The target is a HEPN domain-containing protein from Alphaproteobacteria, possibly just one domain of it. The site is a mostly helical surface with adjoining loops, where hydrophobic side chains lie among charged ones.

Target sequence: MVAVADEYRLSASLLLRNGRPREPRSRAPFRMVAIHAVELYLNAFLLHSGHAAGQVRGLQHNLAARADLACEFGLSLRKRTREHLHAMARSREFLITRYVPSGTSLSEINRLQATLAEVAQKVSAAI

Starting antibody Fv: VH: EVQLVESGGGLVQPKGSLKLSCAASGFTSNVLASNWVRQAPGKGLEWVARIFSKKNEYATYYADSVKDRFTISRDDSQSMLYLQMNNLKTEDTAMYYCVRRSVIKRRGGGPSVDYYWGQGTLVTVSA VL: DIQMTQSTSSLSASLGDRVTISCRASQDISFLLNWYQQKPDGTVKVLIYYISNLLSGVPSRFSGSGSGTDYSLTISNLEQEDIATYFCQQDLNAPPTFGGGTKLEIK

Predicted structure:
């Protein structure tokens, strides 16, 4: 699971570099792939902690529930990262980035990069 | 033999304050999250607050009914959990329980989950 | 917040009966459903976590089932010590919330 998440994280980096700063829509592929990578890292940690694959899949795209459960089983996440995962879940950013990638409900690029980097590092170190 | 012992309950007037304590002993693994749960006389159980471990910067969550009036805290060096209750109302009258979950690693597998409840301490808010 | 509803507040049954206690969530709670037993003296213990996993020391006559929004606790071969109030609880999202409880009495 972590190996697949790593591939999505690498792809997110490539998509970010291919985005054009003056064209916000050009960052939509980065956002979608980065959010998915975060979900996959959290899935990998939950599976490592002993949760069944069907249980993890049943959480759907709820990043807040994933983060809270992972932290309850020992994943270390900084306060800002946890708050960001909750904000994305509340706004349903995973849906917005697929259909309407604009507006004030989208995360800042730097925030999403920081969240992905931390989740990747912390999950990889814990597994 | 795991034990959780609450103390600090008593009779208090409305708008008064109390600080509840929960002493823990006998835990052989890390305690990652701790909770307060209450039960009003003749009523059901209501979750009050949760605090995570140092790994999560002691992040806290509160029920809406107690938010901004109650503060959960912990002292890991003394194995203590606290609930500071301010601006108490008659509807805060309840038995207050300390609840801890701990993760026990198993050979060749992921963690198992143990749940522990204290005996409770009674808080009565009456004019 | 996720509301947990136990539509039956009180049940009476005879020793040896099979009893089923129902719990409904206001939205899908996946697998994050627990059951608690509160004895008449006020002591509380966890019976079941994650829908159907019995904690150590819980008799095998207790079982849990359900998915999505609908969950059940079943007690087969009811015994005197099973006199208690039973609560379901979701832990998917903060705040974790409990059902209103079902008081089980034995005739």
């Amino acid at each position: 699971m972590v190996a697949v998440a790593d591939e999505y994280r690498l792809s997110a980096s490539l998509l970010l570099r291919n985005g054009r700063p003056r064209e916000p829509r050009s960052r939509a592929p980065f956002r979608m792939v980065a959010i998915h990578a975060v979900e996959l890292y959290l899935n990998a940690f939950l599976l490592h902690s002993g949760h069944a694959a069907g249980q993890v899949r049943g959480l759907q795209h709820n990043l807040a529930a994933r983060a809270d459960l992972a932290c309850e089983f020992g994943l270390s996440l900084r306060k800002r990262t946890r708050e960001h995962l909750h904000a994305m879940a509340r706004s349903r950013e995973f849906l917005i980035t697929r259909y309407v990638p604009s507006g004030t409900s989208l995360s800042e690029i730097n925030r999403l990069q920081a969240t992905l980097a931390e989740v990747a590092q912390k999950v990889s170190a814990a597994i | 033999e795991v034990q959780l012992v609450e103390s600090g309950g008593g009779l208090v007037q409305p708008k008064g304050s109390l600080k509840l304590s929960c002493a823990a002993s006998g835990f052989t693994s890390n305690v990652l999250a701790s909770n307060w749960v209450r039960q009003a006389p003749g009523k059901g159980l209501e979750w009050v607050a949760r605090i995570f471990s140092k790994k999560n910067e002691y992040a806290t969550y509160y029920a809406d009914s107690v938010k901004d009036r109650f503060t959960i805290s912990r002292d890991d060096s003394q194995s203590m959990l606290y609930l500071q209750m301010n601006n108490l109302k008659t509807e805060d009258t309840a038995m207050y329980y300390c609840v801890r979950r701990s993760v026990i690693k198993r050979r060749g597998g992921g963690p198992s989950v143990d749940y522990y409840w204290g005996q409770g301490t009674l808080v009565t808010v009456s004019a | 917040d996720i509301q947990m509803t136990q539509s039956t507040s009180s049940l009476s049954a005879s020793l040896g009966d099979r009893v089923t206690i129902s719990c409904r969530a206001s939205q899908d709670i996946s697998f994050l459903l627990n059951w608690y037993q509160q004895k008449p003296d006020g002591t509380v213990k966890v019976l079941i976590y994650y829908i159907s996993n019995l904690l150590s020391g819980v008799p095998s006559r207790f079982s849990g089932s359900g998915s999505g929004t609908d969950y059940s606790l079943t007690i087969s071969n009811l015994e005197q010590e099973d006199i208690a109030t039973y609560f379901c609880q979701q832990d998917l999202n903060a705040p974790p919330t409990f059902g209103g409880g079902t008081k089980l009495e034995i005739k």

Numbering runs sequentially along each chain. Binder residues are marked heavy or light, and unmarked residues belong to the target. All structures and effects on binding here are a prediction model's estimates, not measurements. Each trial alters the template, meaning the best design so far.

## Trial 1: heavy 57, light 92

Heavy Glu57 in CDR-H2 hydrogen-bonds to the Lys79 backbone, and light Leu92 in CDR-L3 rests against Ala65. What follows from heavy Glu57→Leu + light Leu92→Tyr?

The modelled interface deteriorates. The variant cannot be placed reliably on the target, so neither change can be singled out.

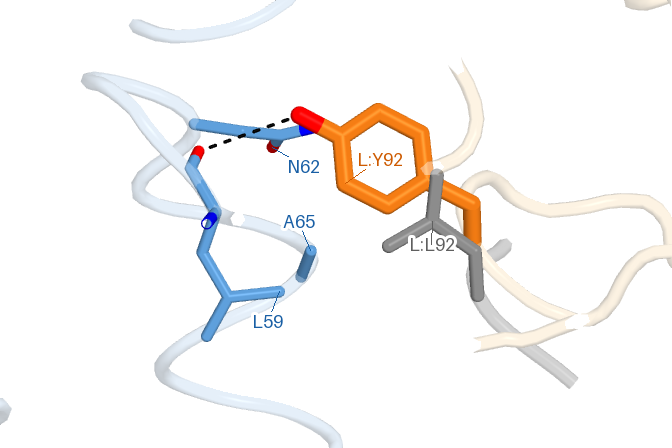
Light Leu92→Tyr, with the old side chain gray, the new one orange, and target Leu59, Asn62 and Ala65 blue. The close-ups each come from a single predicted structure, whose polar contacts are dashed; a bond that most other predictions lack is treated as absent in the text.

## Trial 2: light 92

What if the leucine beside Ala65 takes on a charge, through light Leu92→Lys alone?

The predicted loss is large. No dependable pose emerges, but a charge may be poorly accommodated against this nonpolar spot.

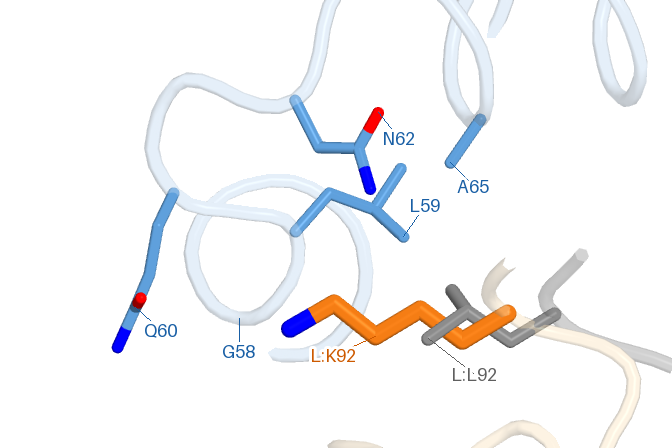
Light Leu92→Lys with target Leu59, Asn62 and Ala65.

## Trial 3: light 32

Light Leu32 in CDR-L1 only grazes Leu59 and Leu69. How does light Leu32→Tyr fare?

The modelled interface deteriorates sharply, and the binding geometry becomes uncertain. Perhaps the space is too tight for a rigid ring.

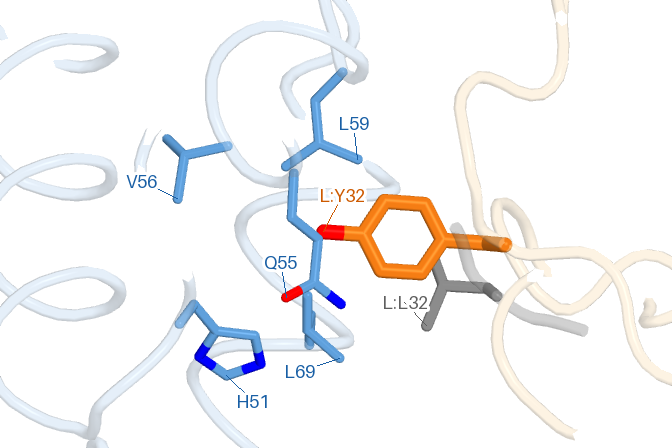
Light Leu32→Tyr with target His51, Leu59 and Leu69.

## Trial 4: heavy 33, light 31 and 50

Heavy Ala33 in CDR-H1 brushes Glu72. Light Phe31 in CDR-L1 lies against His51, Gln55, Leu59 and Leu69, while light Tyr50 in CDR-L2 contacts and hydrogen-bonds to His51. What comes of heavy Ala33→Asn + light Phe31→Gln + light Tyr50→Thr?

A large predicted loss follows, with no trustworthy pose. Removing two aromatic rings around His51 is a plausible cause, though the changes cannot be separated.

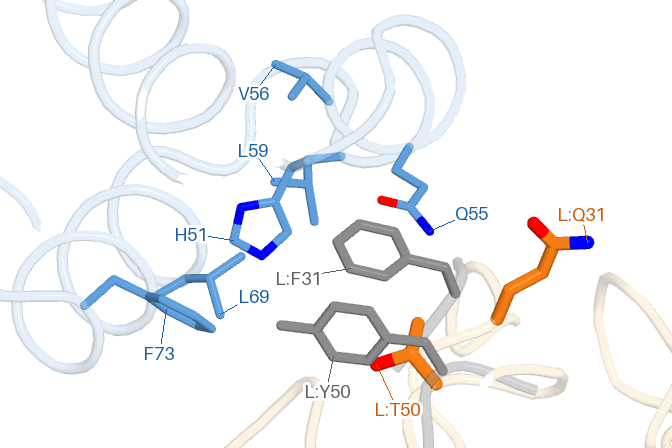
Light Phe31→Gln + light Tyr50→Thr, laid onto the earlier design's pose, with target His51, Gln55, Leu59 and Leu69.

## Trial 5: heavy 104 and 110, light 92

In CDR-H3, heavy Ile104 has no lasting target contact and heavy Gly110 skims Gly50. Light Leu92 still meets Ala65. What does heavy Ile104→Lys + heavy Gly110→Pro + light Leu92→Met do?

The modelled interface improves, and this becomes the template. Light Met92 lies against Leu59, while the two heavy positions gain no contacts, although neighbouring heavy Lys105 now hydrogen-bonds to His48. Flexible, nonpolar methionine may fit the patch, and proline may steady the loop, but no single change can take the credit.

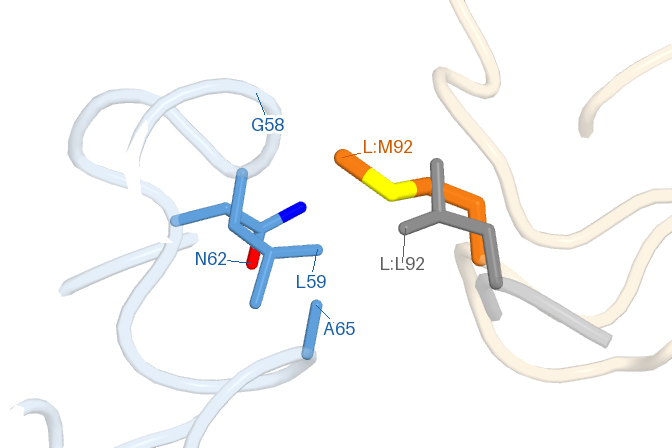
Light Leu92→Met with target Leu59, Asn62 and Ala65.

## Trial 6: heavy 106

Heavy Arg106 in CDR-H3 has no consistent partner on the target. Does heavy Arg106→Gly matter?

It brings a predicted gain and is kept. The glycine backbone hydrogen-bonds to that of Ser49, while heavy Lys105 lets go of His48. Glycine allows backbone angles that other residues resist, which probably helps the loop settle here.

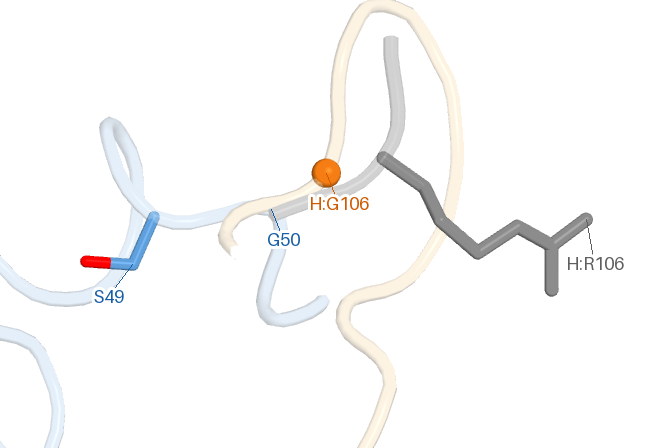
Heavy Arg106→Gly with target Ser49 and Gly50.

## Trial 7: heavy 56 and 103

Heavy Asn56 in CDR-H2 touches Cys71 and Arg82 and hydrogen-bonds to the backbones of Leu75 and Leu77. Heavy Val103 in CDR-H3 leans on Phe73. What is the effect of heavy Asn56→Asp + heavy Val103→Leu?

The result is a predicted loss. The aspartate forms a salt bridge with Arg82 and the leucine also reaches Glu72, but the asparagine's backbone bonds vanish. An aspartate side chain cannot donate hydrogen bonds as an amide does, which may outweigh the new charge pair.

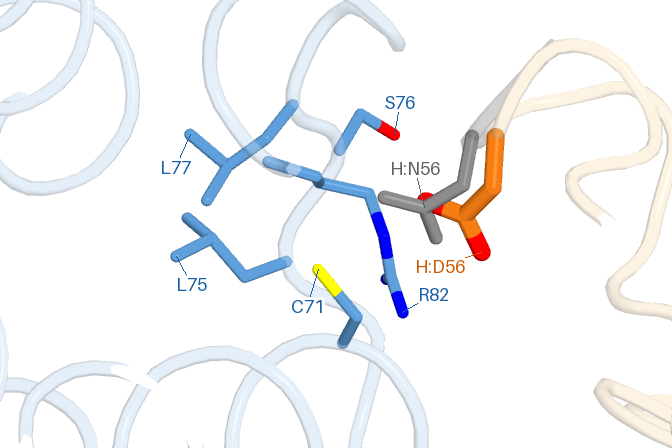
Heavy Asn56→Asp with target Cys71, Leu75, Leu77 and Arg82.

## Trial 8: heavy 103

And if the valine against Phe73 is shortened, by heavy Val103→Ala?

The modelled interface holds about level, and the template keeps valine. Alanine still reaches Phe73, suggesting that a methyl group suffices.

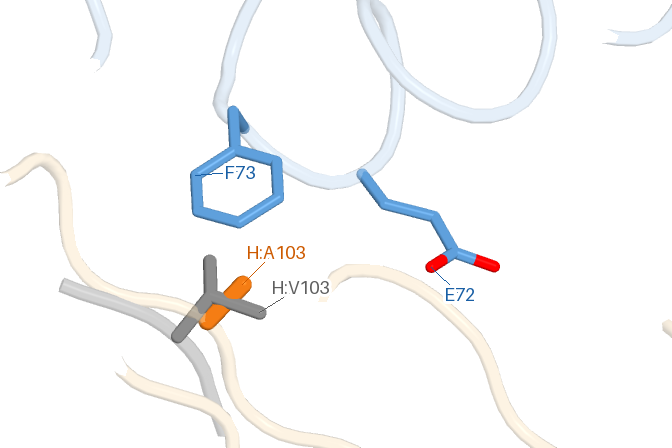
Heavy Val103→Ala with target Glu72 and Phe73.

## Trial 9: heavy 101, light 50

Heavy Arg101 in CDR-H3 forms a salt bridge with Glu72, and light Tyr50 hydrogen-bonds to His51. Where does heavy Arg101→Phe + light Tyr50→Val lead?

It leads to a large predicted loss and no settled placement. Depriving Glu72 of a positive partner could be costly, though the small valine may contribute too.

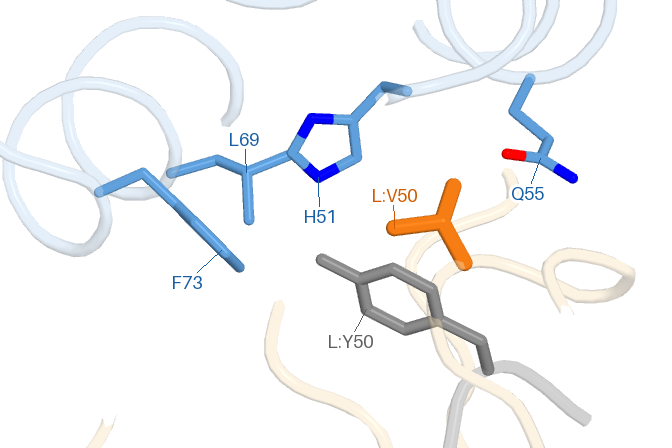
Light Tyr50→Val with target His51, Leu69 and Phe73.

## Trial 10: light 31

Light Phe31 covers His51, Gln55, Leu59 and Leu69. What happens with light Phe31→Thr alone?

The modelled interface deteriorates severely. Threonine only just reaches Gln55, and the heavy chain loses hydrogen bonds to Arg82 and Ser49. The ring's broad surface seems to help seat the whole Fv.

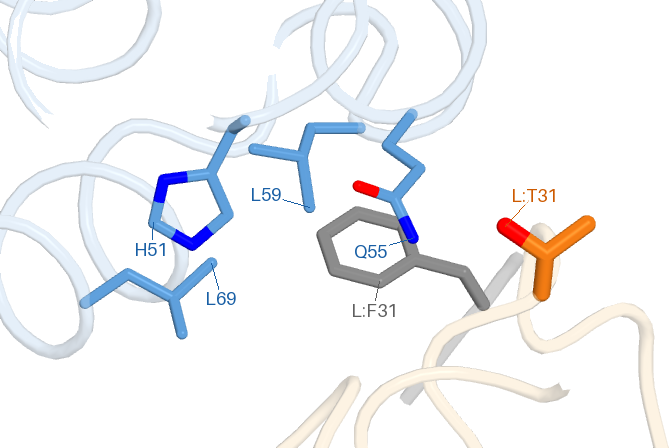
Light Phe31→Thr with target His51, Gln55, Leu59 and Leu69.

## Trial 11: light 94

Light Ala94 in CDR-L3 makes no regular contact with the target. How does the design respond to light Ala94→Tyr?

The modelled interface improves, and tyrosine joins the template. It rests against Asp68 and His86 and hydrogen-bonds to Asp68, while heavy Arg50 switches its salt bridge from Glu72 to Asp68. The longer side chain apparently spans a gap that alanine leaves open.

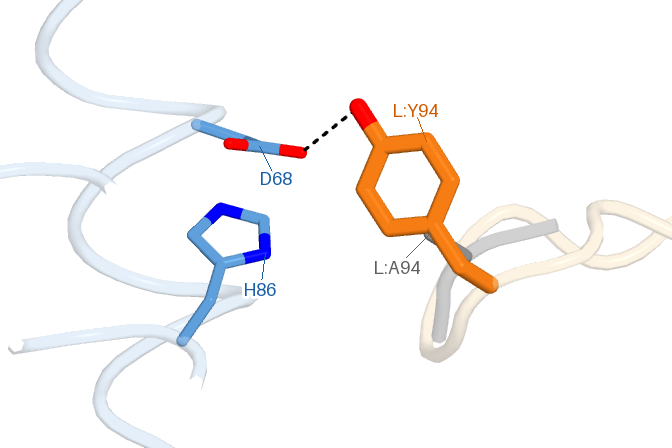
Light Ala94→Tyr with target Asp68 and His86.

## Trial 12: heavy 52, 103 and 113

Heavy Phe52 in CDR-H2 sits against Asp68, Cys71 and Arg82. In CDR-H3, heavy Val103 contacts Phe73 and heavy Val113 grazes it. What about heavy Phe52→Leu + heavy Val103→Ile + heavy Val113→Lys?

Together they give a predicted loss. The lysine pairs with Glu72 and the isoleucine touches Glu72 and Phe73, but the leucine retains only a faint contact with Arg82. The lost aromatic packing may outweigh these additions.

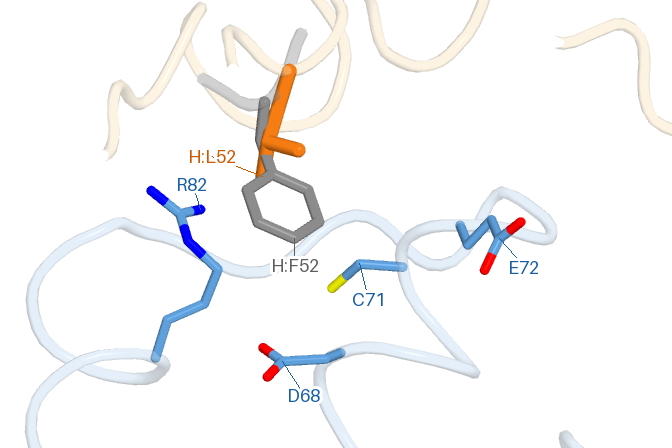
Heavy Phe52→Leu with target Asp68, Cys71 and Arg82.

## Trial 13: heavy 33 and 103

Heavy Ala33 now rests on Glu72, and heavy Val103 on Phe73. What does redistributing bulk with heavy Ala33→Ile + heavy Val103→Ala do?

A predicted gain results, and both changes are carried forward. The isoleucine contacts Glu72, the alanine meets Glu72 and Phe73, and heavy Lys105 reaches Phe45 and His48. Light Tyr50 trades its His51 hydrogen bond for contact with Phe73. Since the alanine alone is neutral on an earlier template, the isoleucine is the likelier contributor, perhaps by filling space beside Glu72.

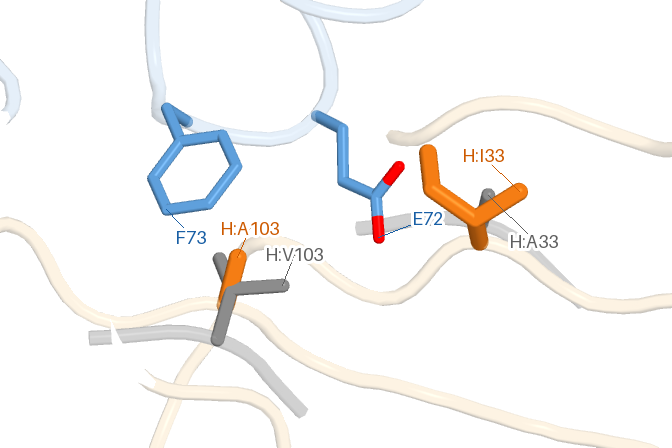
Heavy Ala33→Ile + heavy Val103→Ala with target Glu72 and Phe73.

## Trial 14: heavy 52 and 55

Heavy Phe52 meets Asp68, Cys71 and Arg82. Nearby, heavy Lys55 hydrogen-bonds to the Gly74 backbone and, through its own backbone, to Ser76. How does heavy Phe52→Tyr + heavy Lys55→Tyr turn out?

The modelled interface deteriorates greatly. Crowding of CDR-H2 is conceivable, but there is no reliable pose to show the cause.

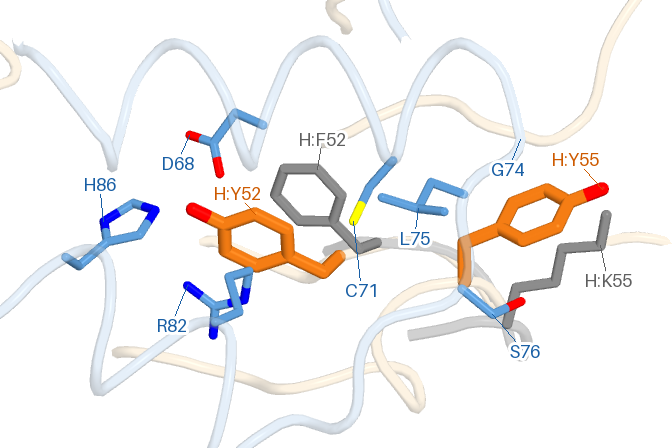
Heavy Phe52→Tyr + heavy Lys55→Tyr with target Asp68, Cys71, Gly74, Ser76 and Arg82.

## Trial 15: light 50

Light Tyr50 lies against His51 and Phe73. What does light Tyr50→Arg bring?

The prediction is essentially unchanged, so tyrosine stays. Arginine gives up that packing for a salt bridge with Glu72, apparently an even exchange.

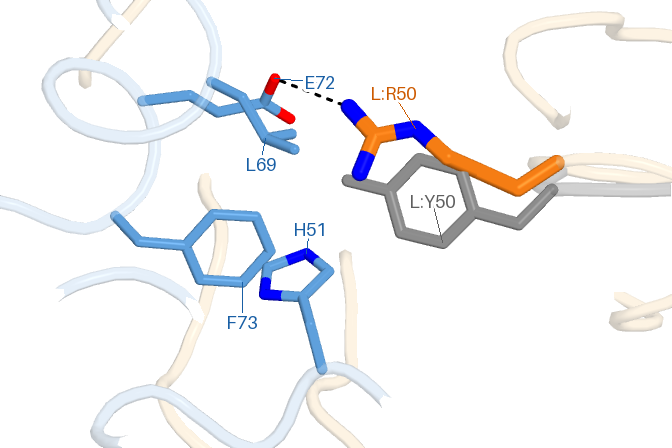
Light Tyr50→Arg with target His51, Glu72 and Phe73.

## Trial 16: light 31 and 94

Light Phe31 spans His51, Gln55, Leu59 and Leu69, while light Tyr94 touches His86 and hydrogen-bonds to Asp68. What if both rings are exchanged, in light Phe31→His + light Tyr94→Phe?

There is a large predicted loss. The histidine contacts Gly58 instead, and the phenylalanine scarcely reaches Asp68. Histidine may be too polar for the leucine patch, and phenylalanine lacks the bonding hydroxyl; either or both could be responsible.

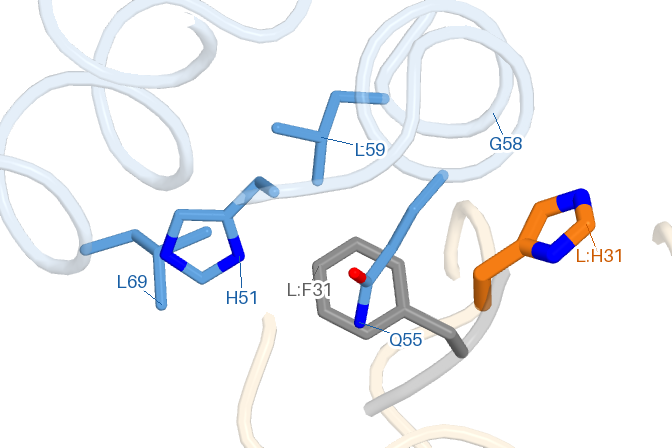
Light Phe31→His with target His51, Gln55, Gly58, Leu59 and Leu69.

## What the target asks of a binder

The best design comes from trial 13, and its modelled interface is confidently placed and far better than the starting one. It carries heavy Ala33→Ile + Val103→Ala + Ile104→Lys + Arg106→Gly + Gly110→Pro, and light Leu92→Met + Ala94→Tyr.

Final sequence: VH: EVQLVESGGGLVQPKGSLKLSCAASGFTSNVLISNWVRQAPGKGLEWVARIFSKKNEYATYYADSVKDRFTISRDDSQSMLYLQMNNLKTEDTAMYYCVRRSAKKGRGGPPSVDYYWGQGTLVTVSA VL: DIQMTQSTSSLSASLGDRVTISCRASQDISFLLNWYQQKPDGTVKVLIYYISNLLSGVPSRFSGSGSGTDYSLTISNLEQEDIATYFCQQDMNYPPTFGGGTKLEIK

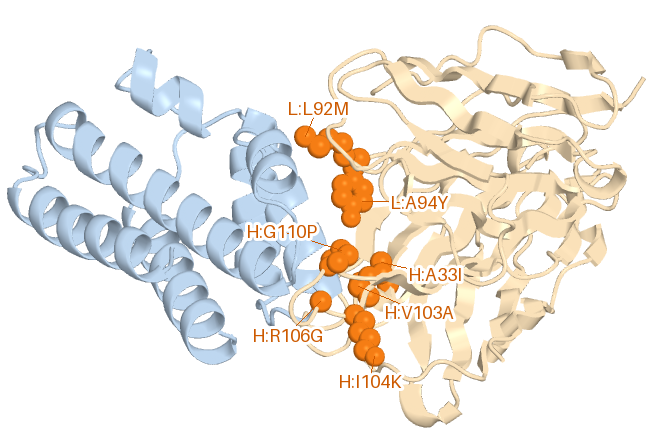
The final complex, with the target pale blue, the binder pale orange, and side chains that differ from the start as orange spheres.

On the light chain, the predictions favor hydrophobic cover around Leu59: phenylalanine at light 31, leucine at light 32, and a flexible nonpolar residue such as methionine at light 92. Tyrosine at light 94 extends the interface to Asp68 and His86, while light 50 accepts tyrosine or arginine.

Around Glu72 and Phe73, they favor a positive charge at heavy 101 and isoleucine at heavy 33, with alanine sufficient at heavy 103. Glycine at heavy 106 suits backbone pairing with Ser49. CDR-H2 does best with heavy Phe52 for packing and heavy Lys55, Asn56 and Glu57 for hydrogen bonds to the target backbone, although the evidence there, as for heavy 101, comes from combined changes.

The predictions most clearly disfavor a small polar residue at light 31, tyrosine at light 32 and lysine at light 92. They also caution against giving up close packing or backbone hydrogen bonds for a new salt bridge, a trade that brings no predicted gain at heavy 56 or light 50.